# Minibinder substitutions against a winged helix-turn-helix regulator

The target is a winged helix-turn-helix transcriptional regulator from Bacillales.

Target sequence: MDKELVIELERIVREISVIVKRKGRDILNDFPITPPQFTALVWLQEEGDMTIGELSQKMYLACSTMTDLVDRMEKNDVVERVRDTRDRRVVRIHLLDKGVALIQDVMKARQAYLSEVMSHFSEDEIKEILKHLSLLHQEMNK

Starting binder sequence: SSPLSGAARRRLRRLAKYLKKQVNYHLYLFDQTSDPNERIRTIQDFNSASYKLADGLNHDEQEIVYEAMDPFEEITAAR

The two are predicted to dock like this:
């Protein structure tokens, strides 16, 4: 592989990653949710009901910090605490409909941004970007 | 003129300097151990302290904190 191509590809990927992270956080400023709260909601959507301990491990947070986040999310009606039907000592965090809708609205805003960024590209150019990014993503996951 | 006041810019620079020191310290601790549990705890301590710090800050200040967390997010993103 050409060394100059690898240097440029590394730089462009690194810079795109920074832009996407910053924009994702900027988008959240229009919603009643902080970045860690949004991350927790996505975990609950993907994994189902989780304990504070499980969320803390997924998010790399102390349990006390995760409890504070969950308290605020519960106050905002995006999650609720529920007792496990098999063991009532176990409390799990359950994603509510308001939380699902919030995730959907944030994702729509992120998609709208990406559509605007690519608004000057032809459909064929977008398909080529999707094809090659998908191949890169698959290779990076091996 | 800048959209931020001179006092606001000074607060952001002080915050960025503080967070750079905190990042470097926790990266140092992370690199000093091979114990996976100690590594996880170092990340948990930094992330928890960072989110607690951000909790009372304005948008511009919060962005400084969240960007400082990127090195540890990169370490954990492989999971």
């Amino acid at each position: 592989m050409d060394k100059e191509l690898v240097i440029e590809l590394e730089r462009i990927v690194r810079e795109i990653s920074v832009i996407v992270k910053r924009k994702g956080r900027d988008i959240l400023n229009d919603f009643p949710i902080t970045p860690p709260q949004f991350t927790a909601l996505v975990w609950l959507q993907e994994e189902g009901d989780m304990t504070i301990g499980e969320l803390s491990q997924k998010m790399y947070l102390a349990c006390s910090t995760m409890t504070d986040l969950v308290d605020r999310m519960e106050k905002n009606d995006v999650v609720e605490r529920v007792r496990d039907t098999r063991d009532r000592r176990v409390v799990r965090i359950h994603l509510l409909d308001k939380g699902v809708a919030l995730i959907q609205d944030v994702m729509k805003a992120r998609q709208a941004y990406l559509s605007e960024v690519m608004s000057h590209f032809s459909e064929d150019e977008i398909k080529e970007i999707l094809k090659h990014l998908s191949l890169l993503h698959q290779e990076m996951n091996k | 003129s800048s959209p931020l006041s001179g006092a606001a810019r000074r607060r952001l620079r002080r915050l960025a300097k503080y967070l750079k020191k905190q990042v470097n310290y926790h990266l140092y601790l992370f690199d000093q151990t091979s114990d996976p549990n100690e590594r996880i705890r170092t990340i948990q301590d930094f992330n928890s302290a960072s989110y607690k710090l951000a909790d009372g800050l304005n948008h511009d200040e919060q962005e400084i904190v969240y960007e400082a967390m990127d090195p540890f997010e990169e370490i954990t993103a492989a999971r």

All structures and all changes in binding described here are computed predictions, and none has been checked by measurement.

## Helix 2 and the target's Tyr60 loop

Step 1 makes Gln44Glu and Asn47Thr in the binder's second helix. Gln44 rests against Tyr60 and Leu61 in a target loop, and Asn47 hydrogen bonds to the backbone of that tyrosine. The pair is predicted to destabilize the complex severely, so the starting design remains the parent sequence, the best so far and the basis for the next step. The variant has no reliable docked position. A charge beside nonpolar side chains could be costly, as could a threonine too short to reach the backbone, but the two effects cannot be separated.

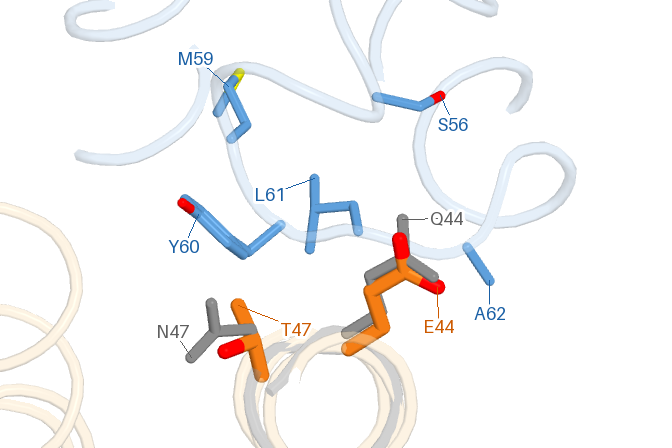
Gln44Glu and Asn47Thr near target Tyr60, Leu61 and Ala62, with old side chains in gray, new ones in orange and target residues in blue. These views use one predicted model apiece and draw its polar contacts as dashes; the text goes by what most predictions agree on, which may be fewer bonds.

Step 2, Ile40Val, removes one carbon from a helix 2 side chain that leans on target Tyr60. Predicted binding is essentially unchanged, and the parent sequence keeps isoleucine. Valine still meets the ring, which suggests that either branched nonpolar residue can supply this contact.

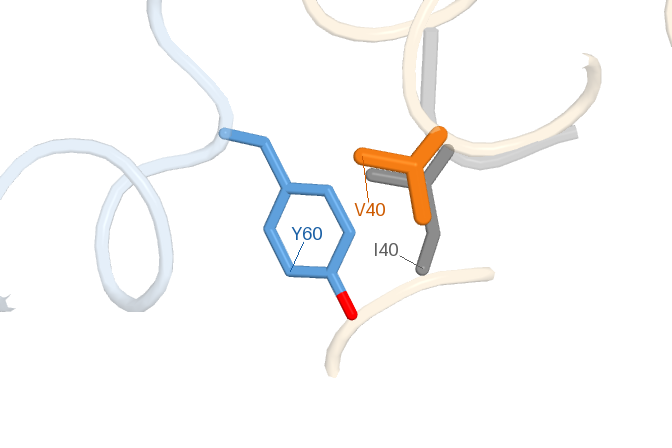
Ile40Val beside target Tyr60.

## Helix 3 and the surface around target Arg25

In step 3, Glu63Met replaces a helix 3 residue that forms a salt bridge with target Arg25. The result is a large predicted loss, and the substitution is dropped. The model cannot place this binder with confidence. Methionine has a similar reach to glutamate but no charge, so the missing attraction to the arginine is the likely cause.

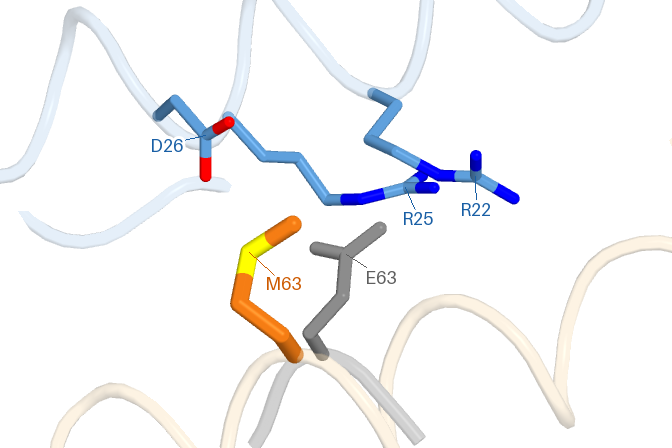
Glu63Met with target Arg22, Arg25 and Asp26.

Step 4 tries His59Phe on the same helix, where the histidine both lies against target Asn29 and hydrogen bonds to it. This variant is a poorer predicted binder and is set aside. Phenylalanine contacts target Asn29 and Asp26, but the hydrogen bond is gone. A ring with no polar atoms probably suits these two polar neighbors less well than histidine does.

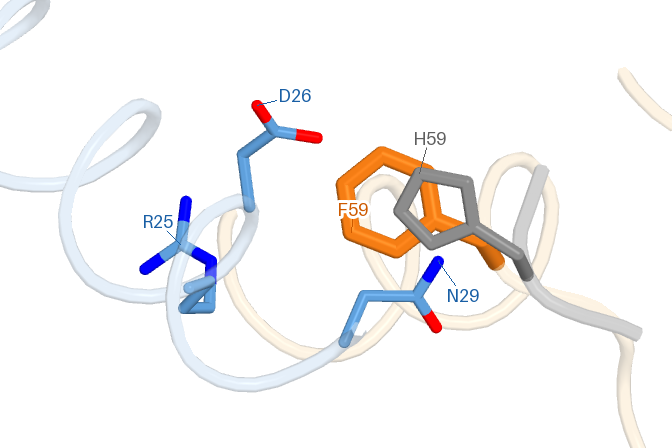
His59Phe with target Arg25, Asp26 and Asn29.

Step 5 is Tyr66Gly, at a helix 3 position whose ring lies against target Arg25 and Pro35. It is predicted to diminish binding sharply, and tyrosine stays. No dependable arrangement of the two chains emerges. An aromatic ring offers a broad face to both arginine and proline, and glycine presumably leaves that space empty while also loosening the helix.

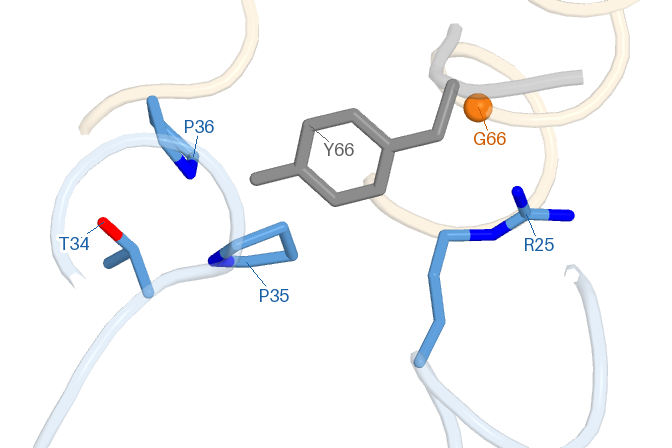
Tyr66Gly with target Arg25, Thr34, Pro35 and Pro36.

Step 6 combines Glu74Trp and Arg79His toward the binder's C-terminus. Glu74 only grazes target Lys21, while the terminal Arg79 hydrogen bonds to target Tyr60. Together the substitutions are predicted to destabilize the complex, and neither is kept. The tryptophan finds no lasting partner, the histidine only brushes Tyr60, and binder Glu73 picks up a salt bridge with target Lys21. That new bridge apparently does not offset the cost, which could come from the lost hydrogen bond, the unpartnered tryptophan or both.

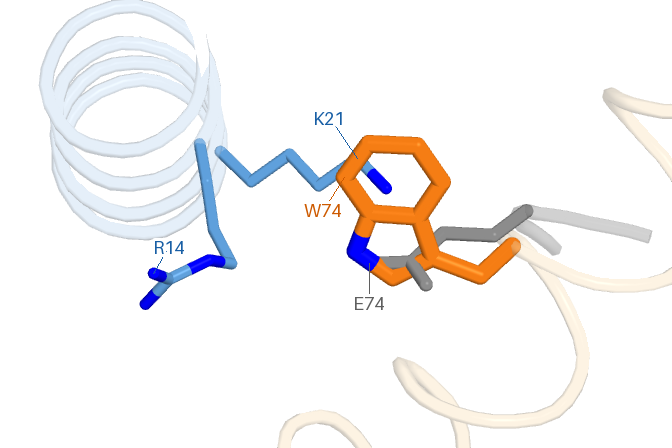
Glu74Trp with target Arg14 and Lys21.

## Helix 2 along target residues 60 to 65

Step 7 introduces Ser48Pro. This helix 2 serine sits against target Thr65 and hydrogen bonds both to it and to the backbone of target Ala62. A steep predicted loss follows, leaving the parent sequence as it is. The variant's placement on the target is uncertain. Proline has no hydroxyl for those bonds and tends to kink a helix, and either property could account for the result.

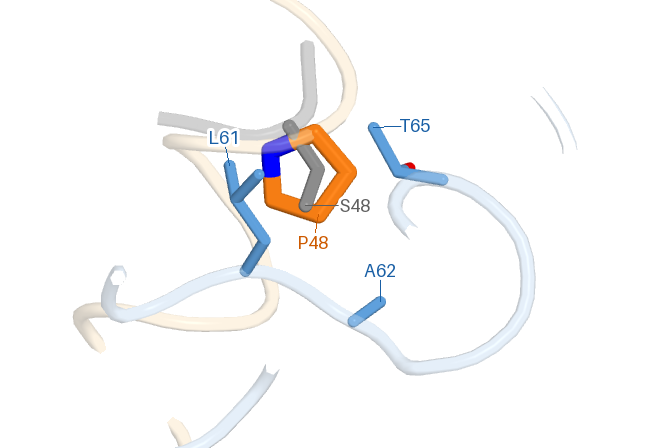
Ser48Pro, laid onto the earlier design's pose, with target Leu61, Ala62 and Thr65.

Step 8 pairs Gln44Phe with Arg79Met, changing the binder residue that packs against target Tyr60 and Leu61 and the one that hydrogen bonds to Tyr60 from the tail. The variant is a far poorer predicted binder and is discarded. It yields no trustworthy complex. Phenylalanine may crowd the loop, and methionine cannot reproduce the arginine's hydrogen bond, but this step does not show which matters more.

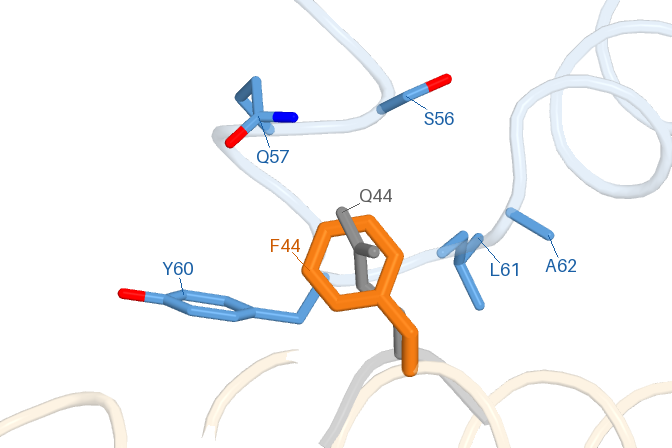
Gln44Phe with target Ser56, Gln57, Tyr60, Leu61 and Ala62.

Step 9 makes Gln44Ala alone, shortening the side chain that touches target Tyr60 and Leu61 to a methyl group. This is predicted to boost binding, and the variant becomes the parent sequence. Ala44 touches only Leu61, and binder Thr76 also loses its contact with Tyr60, so the gain does not come from added contacts. More likely, a small nonpolar residue fits the loop without burying a polar amide, and alanine's preference for helices may help too.

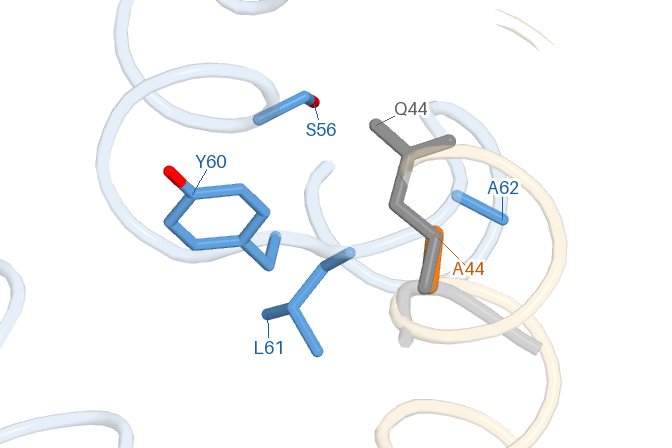
Gln44Ala with target Ser56, Tyr60, Leu61 and Ala62.

## The arginine patch and the Tyr60 loop

Step 10 applies Glu63Gly to the new parent sequence, at the binder glutamate that pairs with target Arg25. It is predicted to destabilize the complex greatly and is not carried forward. Gly63 makes no consistent contact with the target, although binder Thr76 returns to target Tyr60. As with methionine, losing the charge is the probable cause, and glycine may weaken helix 3 as well.

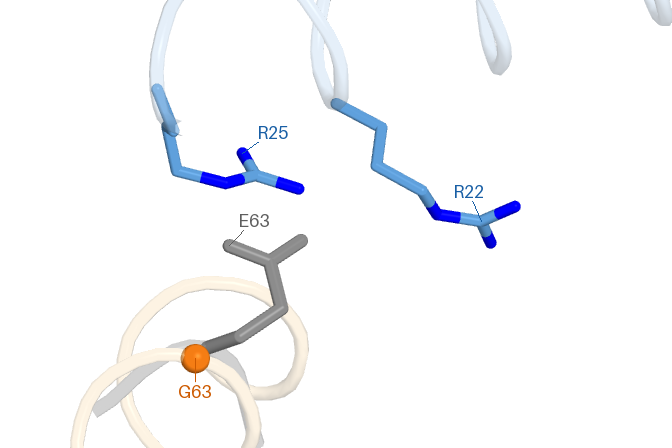
Glu63Gly with target Arg22 and Arg25.

Step 11 makes Ile43Val in helix 2 and Glu67Lys in helix 3. Ile43 packs against target Tyr60, and Glu67 forms a salt bridge with target Arg22. The outcome is a predicted loss, so both original residues stay. Valine keeps the Tyr60 contact, which binder Thr76 also regains, while the lysine loses the bridge and just skims target Arg25. Placing a positive charge near two arginines is the more obvious liability, though a cost from the shorter valine cannot be excluded.

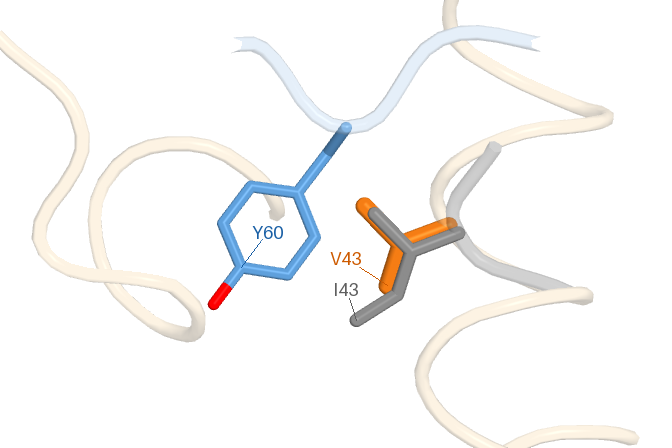
Ile43Val beside target Tyr60.

In step 12, Ala44Phe enlarges the binder residue that now touches only target Leu61. Binding is predicted to diminish markedly, and alanine is retained. The phenylalanine reaches target Ser56, Gln57, Tyr60 and Leu61, so a wider set of contacts accompanies a worse result. With alanine favored over both glutamine and phenylalanine, the simplest reading is that this position has little room and extra bulk disturbs the seating of helix 2.

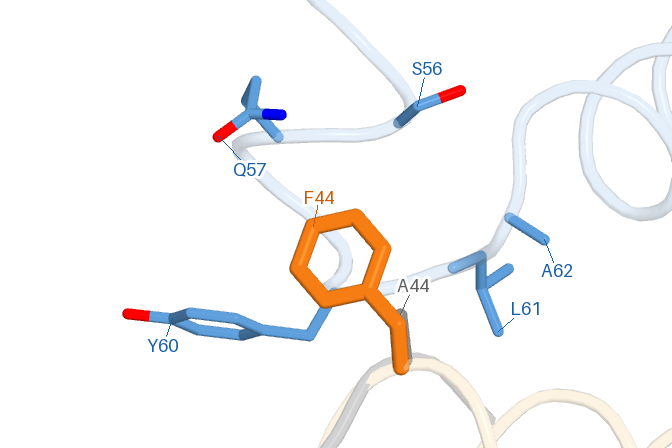
Ala44Phe with target Ser56, Gln57, Tyr60, Leu61 and Ala62.

Step 13 joins Ile40Tyr with Tyr66Asp. Binder Ile40 contacts target Tyr60, and binder Tyr66 covers target Arg25 and Pro35. The combination gives a large predicted loss and is abandoned. No convincing binding mode is found. Removing the ring at 66 is a plausible cause, given the glycine result, so little can be concluded about tyrosine at 40.

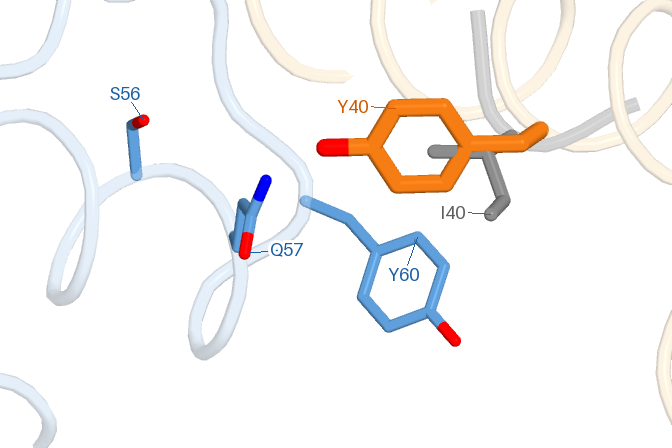
Ile40Tyr with target Ser56, Gln57 and Tyr60.

## The binder's framework and the face of helix 3

Step 14 makes Asn24Asp in the binder's first helix and Pro71Leu in its third. Neither original residue has a persistent contact with the target. The pair is predicted to stabilize the complex, and both substitutions enter the parent sequence. Neither new residue makes a steady target contact, so direct interactions do not explain the gain. Replacing proline may make helix 3 more regular, and aspartate may adjust the binder's charge favorably, but neither is tested alone.

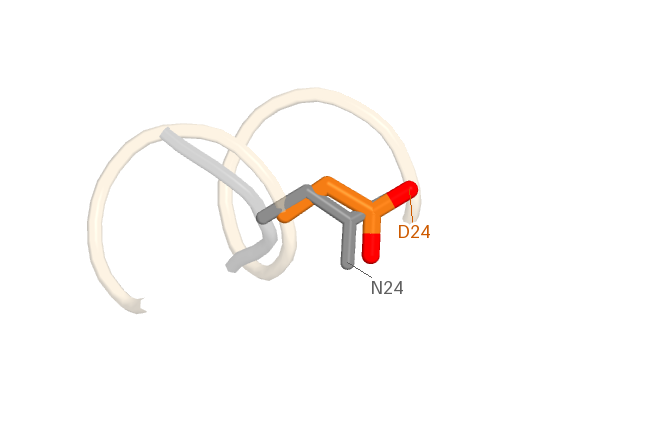
Asn24Asp, with no target residue close enough to be drawn.

Step 15 combines Lys20Leu, at a helix 1 position with no regular target contact, and Glu67Phe, at the binder's partner for target Arg22. The variant is a poorer predicted binder than the updated parent sequence and goes no further. Leu20 stays clear of the target, and Phe67 makes only glancing contact with target Val18 and Arg25. Both variants that remove the Glu67 salt bridge fare worse, which suggests it is useful, although each carries a second substitution.

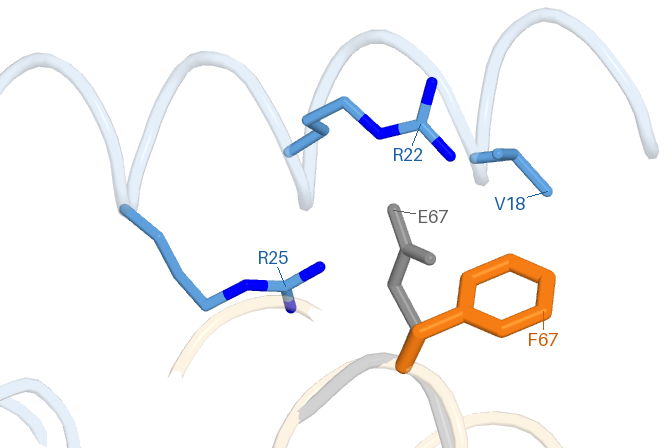
Glu67Phe with target Val18, Arg22 and Arg25.

Step 16 tests Tyr66Asp by itself, replacing the binder ring that rests on target Arg25 and Pro35. This is predicted to destabilize the complex severely, and the parent sequence is unchanged. Again the binder has no well-defined position. Aspartate might seem a natural partner for arginine, yet it fares badly, as glycine does. The position probably needs a broad packing surface, which a short charged side chain cannot offer.

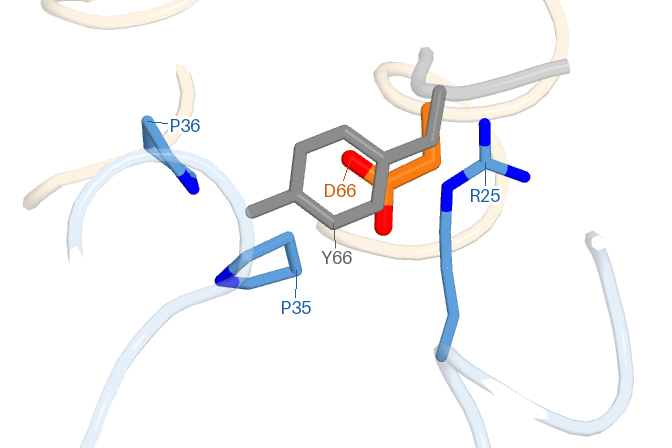
Tyr66Asp with target Arg25, Pro35 and Pro36.

Step 17 makes Glu63Met in the current parent sequence, where the glutamate bridges to both target Arg22 and Arg25. It is predicted to diminish binding, less drastically than in step 3, and is not adopted. This time the complex is defined: methionine packs against both arginines, and binder His59 shifts its hydrogen bond from target Asn29 to Asp26. The intervening substitutions may make the interface more tolerant, but nonpolar packing still appears to be a poor replacement for the salt bridges.

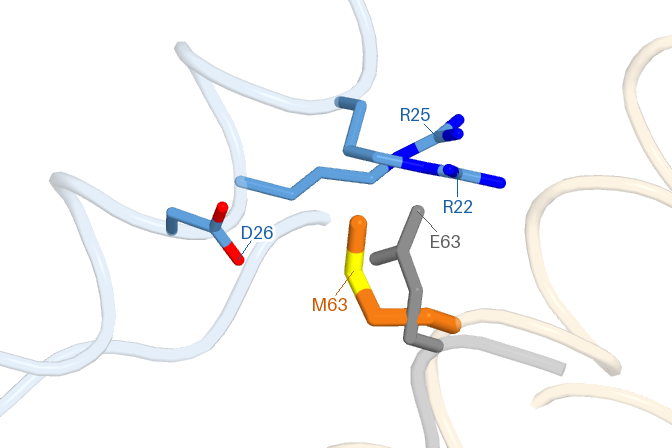
Glu63Met with target Arg22, Arg25 and Asp26.

## Contacts spanning helices 2 and 3

Step 18 brings together Ser48Ile and Tyr66Asp. Binder Ser48 hydrogen bonds to target Thr65 and the Ala62 backbone, while binder Tyr66 lies on target Arg25 and Pro35. The variant is a much poorer predicted binder, and neither substitution is retained. Its docking is unresolved. Isoleucine is bulkier than serine and lacks its hydroxyl, but Tyr66Asp alone already causes a large predicted loss, so the effect at 48 is unknown.

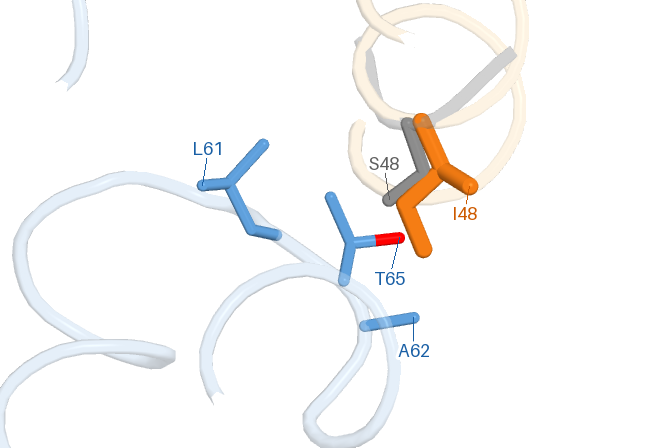
Ser48Ile, laid onto the earlier design's pose, with target Leu61, Ala62 and Thr65.

Step 19 makes Asp55Ala in helix 2 and Glu63Ala in helix 3. Asp55 forms a salt bridge with target Arg72, and Glu63 pairs with target Arg22 and Arg25. There is a predicted loss, and the parent sequence stands. Ala55 scarcely reaches Arg72, and Ala63 has no stable target contact. The lost charge pairing is the likely reason. Other substitutions at 63 are costly alone, so the share due to Asp55 remains open.

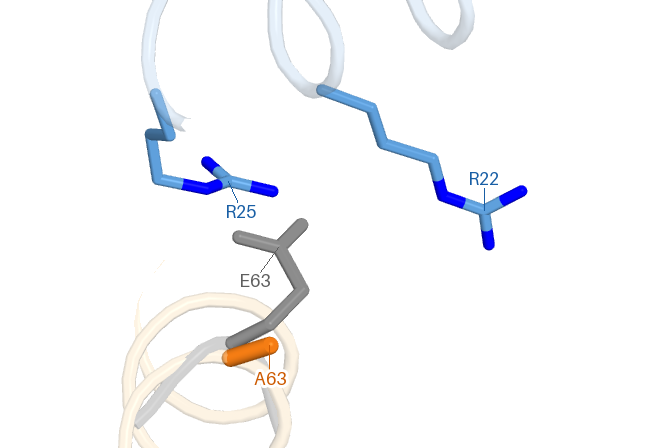
Glu63Ala with target Arg22 and Arg25.

## What the predictions favor

The best design is the one from step 14, carrying Asn24Asp, Gln44Ala and Pro71Leu. It is a far better predicted binder than the starting design, and its interface is modelled with confidence.

Final binder sequence: SSPLSGAARRRLRRLAKYLKKQVDYHLYLFDQTSDPNERIRTIADFNSASYKLADGLNHDEQEIVYEAMDLFEEITAAR

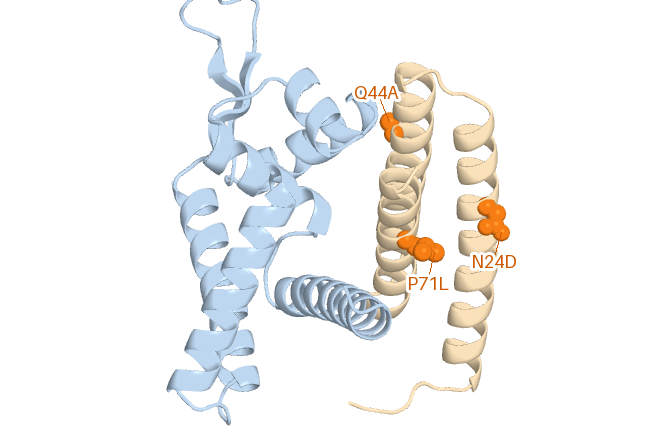
The whole final complex, with the target in pale blue, the binder in pale orange and the side chains that differ from the start as orange spheres.

At the target's Tyr60 loop, the predictions favor a close, compact fit from binder helix 2. Ile40 and Ile43 pack against Tyr60, with valine tolerated at 40, and position 44 does best as alanine against Leu61. Binder Asn47 and Ser48 provide short polar side chains for the loop backbone and target Thr65, though only proline is tested alone at 48 and nothing alone at 47. Binder Tyr51, against target Pro36 and Leu61, is never varied.

On helix 3, the predictions favor an aromatic ring at binder position 66 against target Arg25 and Pro35, a hydrogen-bonding histidine at 59 for target Asn29, and acidic residues facing target Arg22 and Arg25. The evidence for charge is strongest at Glu63 and less direct at Glu67. The bridges from binder Asp70 to target Arg25 and from binder Asp55 to target Arg72 fit the same pattern, without an isolated test. Away from the contacts, Asp24 and Leu71 are favored as a pair.

The predictions argue against bulk at binder position 44, proline at 48, phenylalanine at 59, removing the ring at 66, and neutralizing or reversing the charges that face the target's arginines.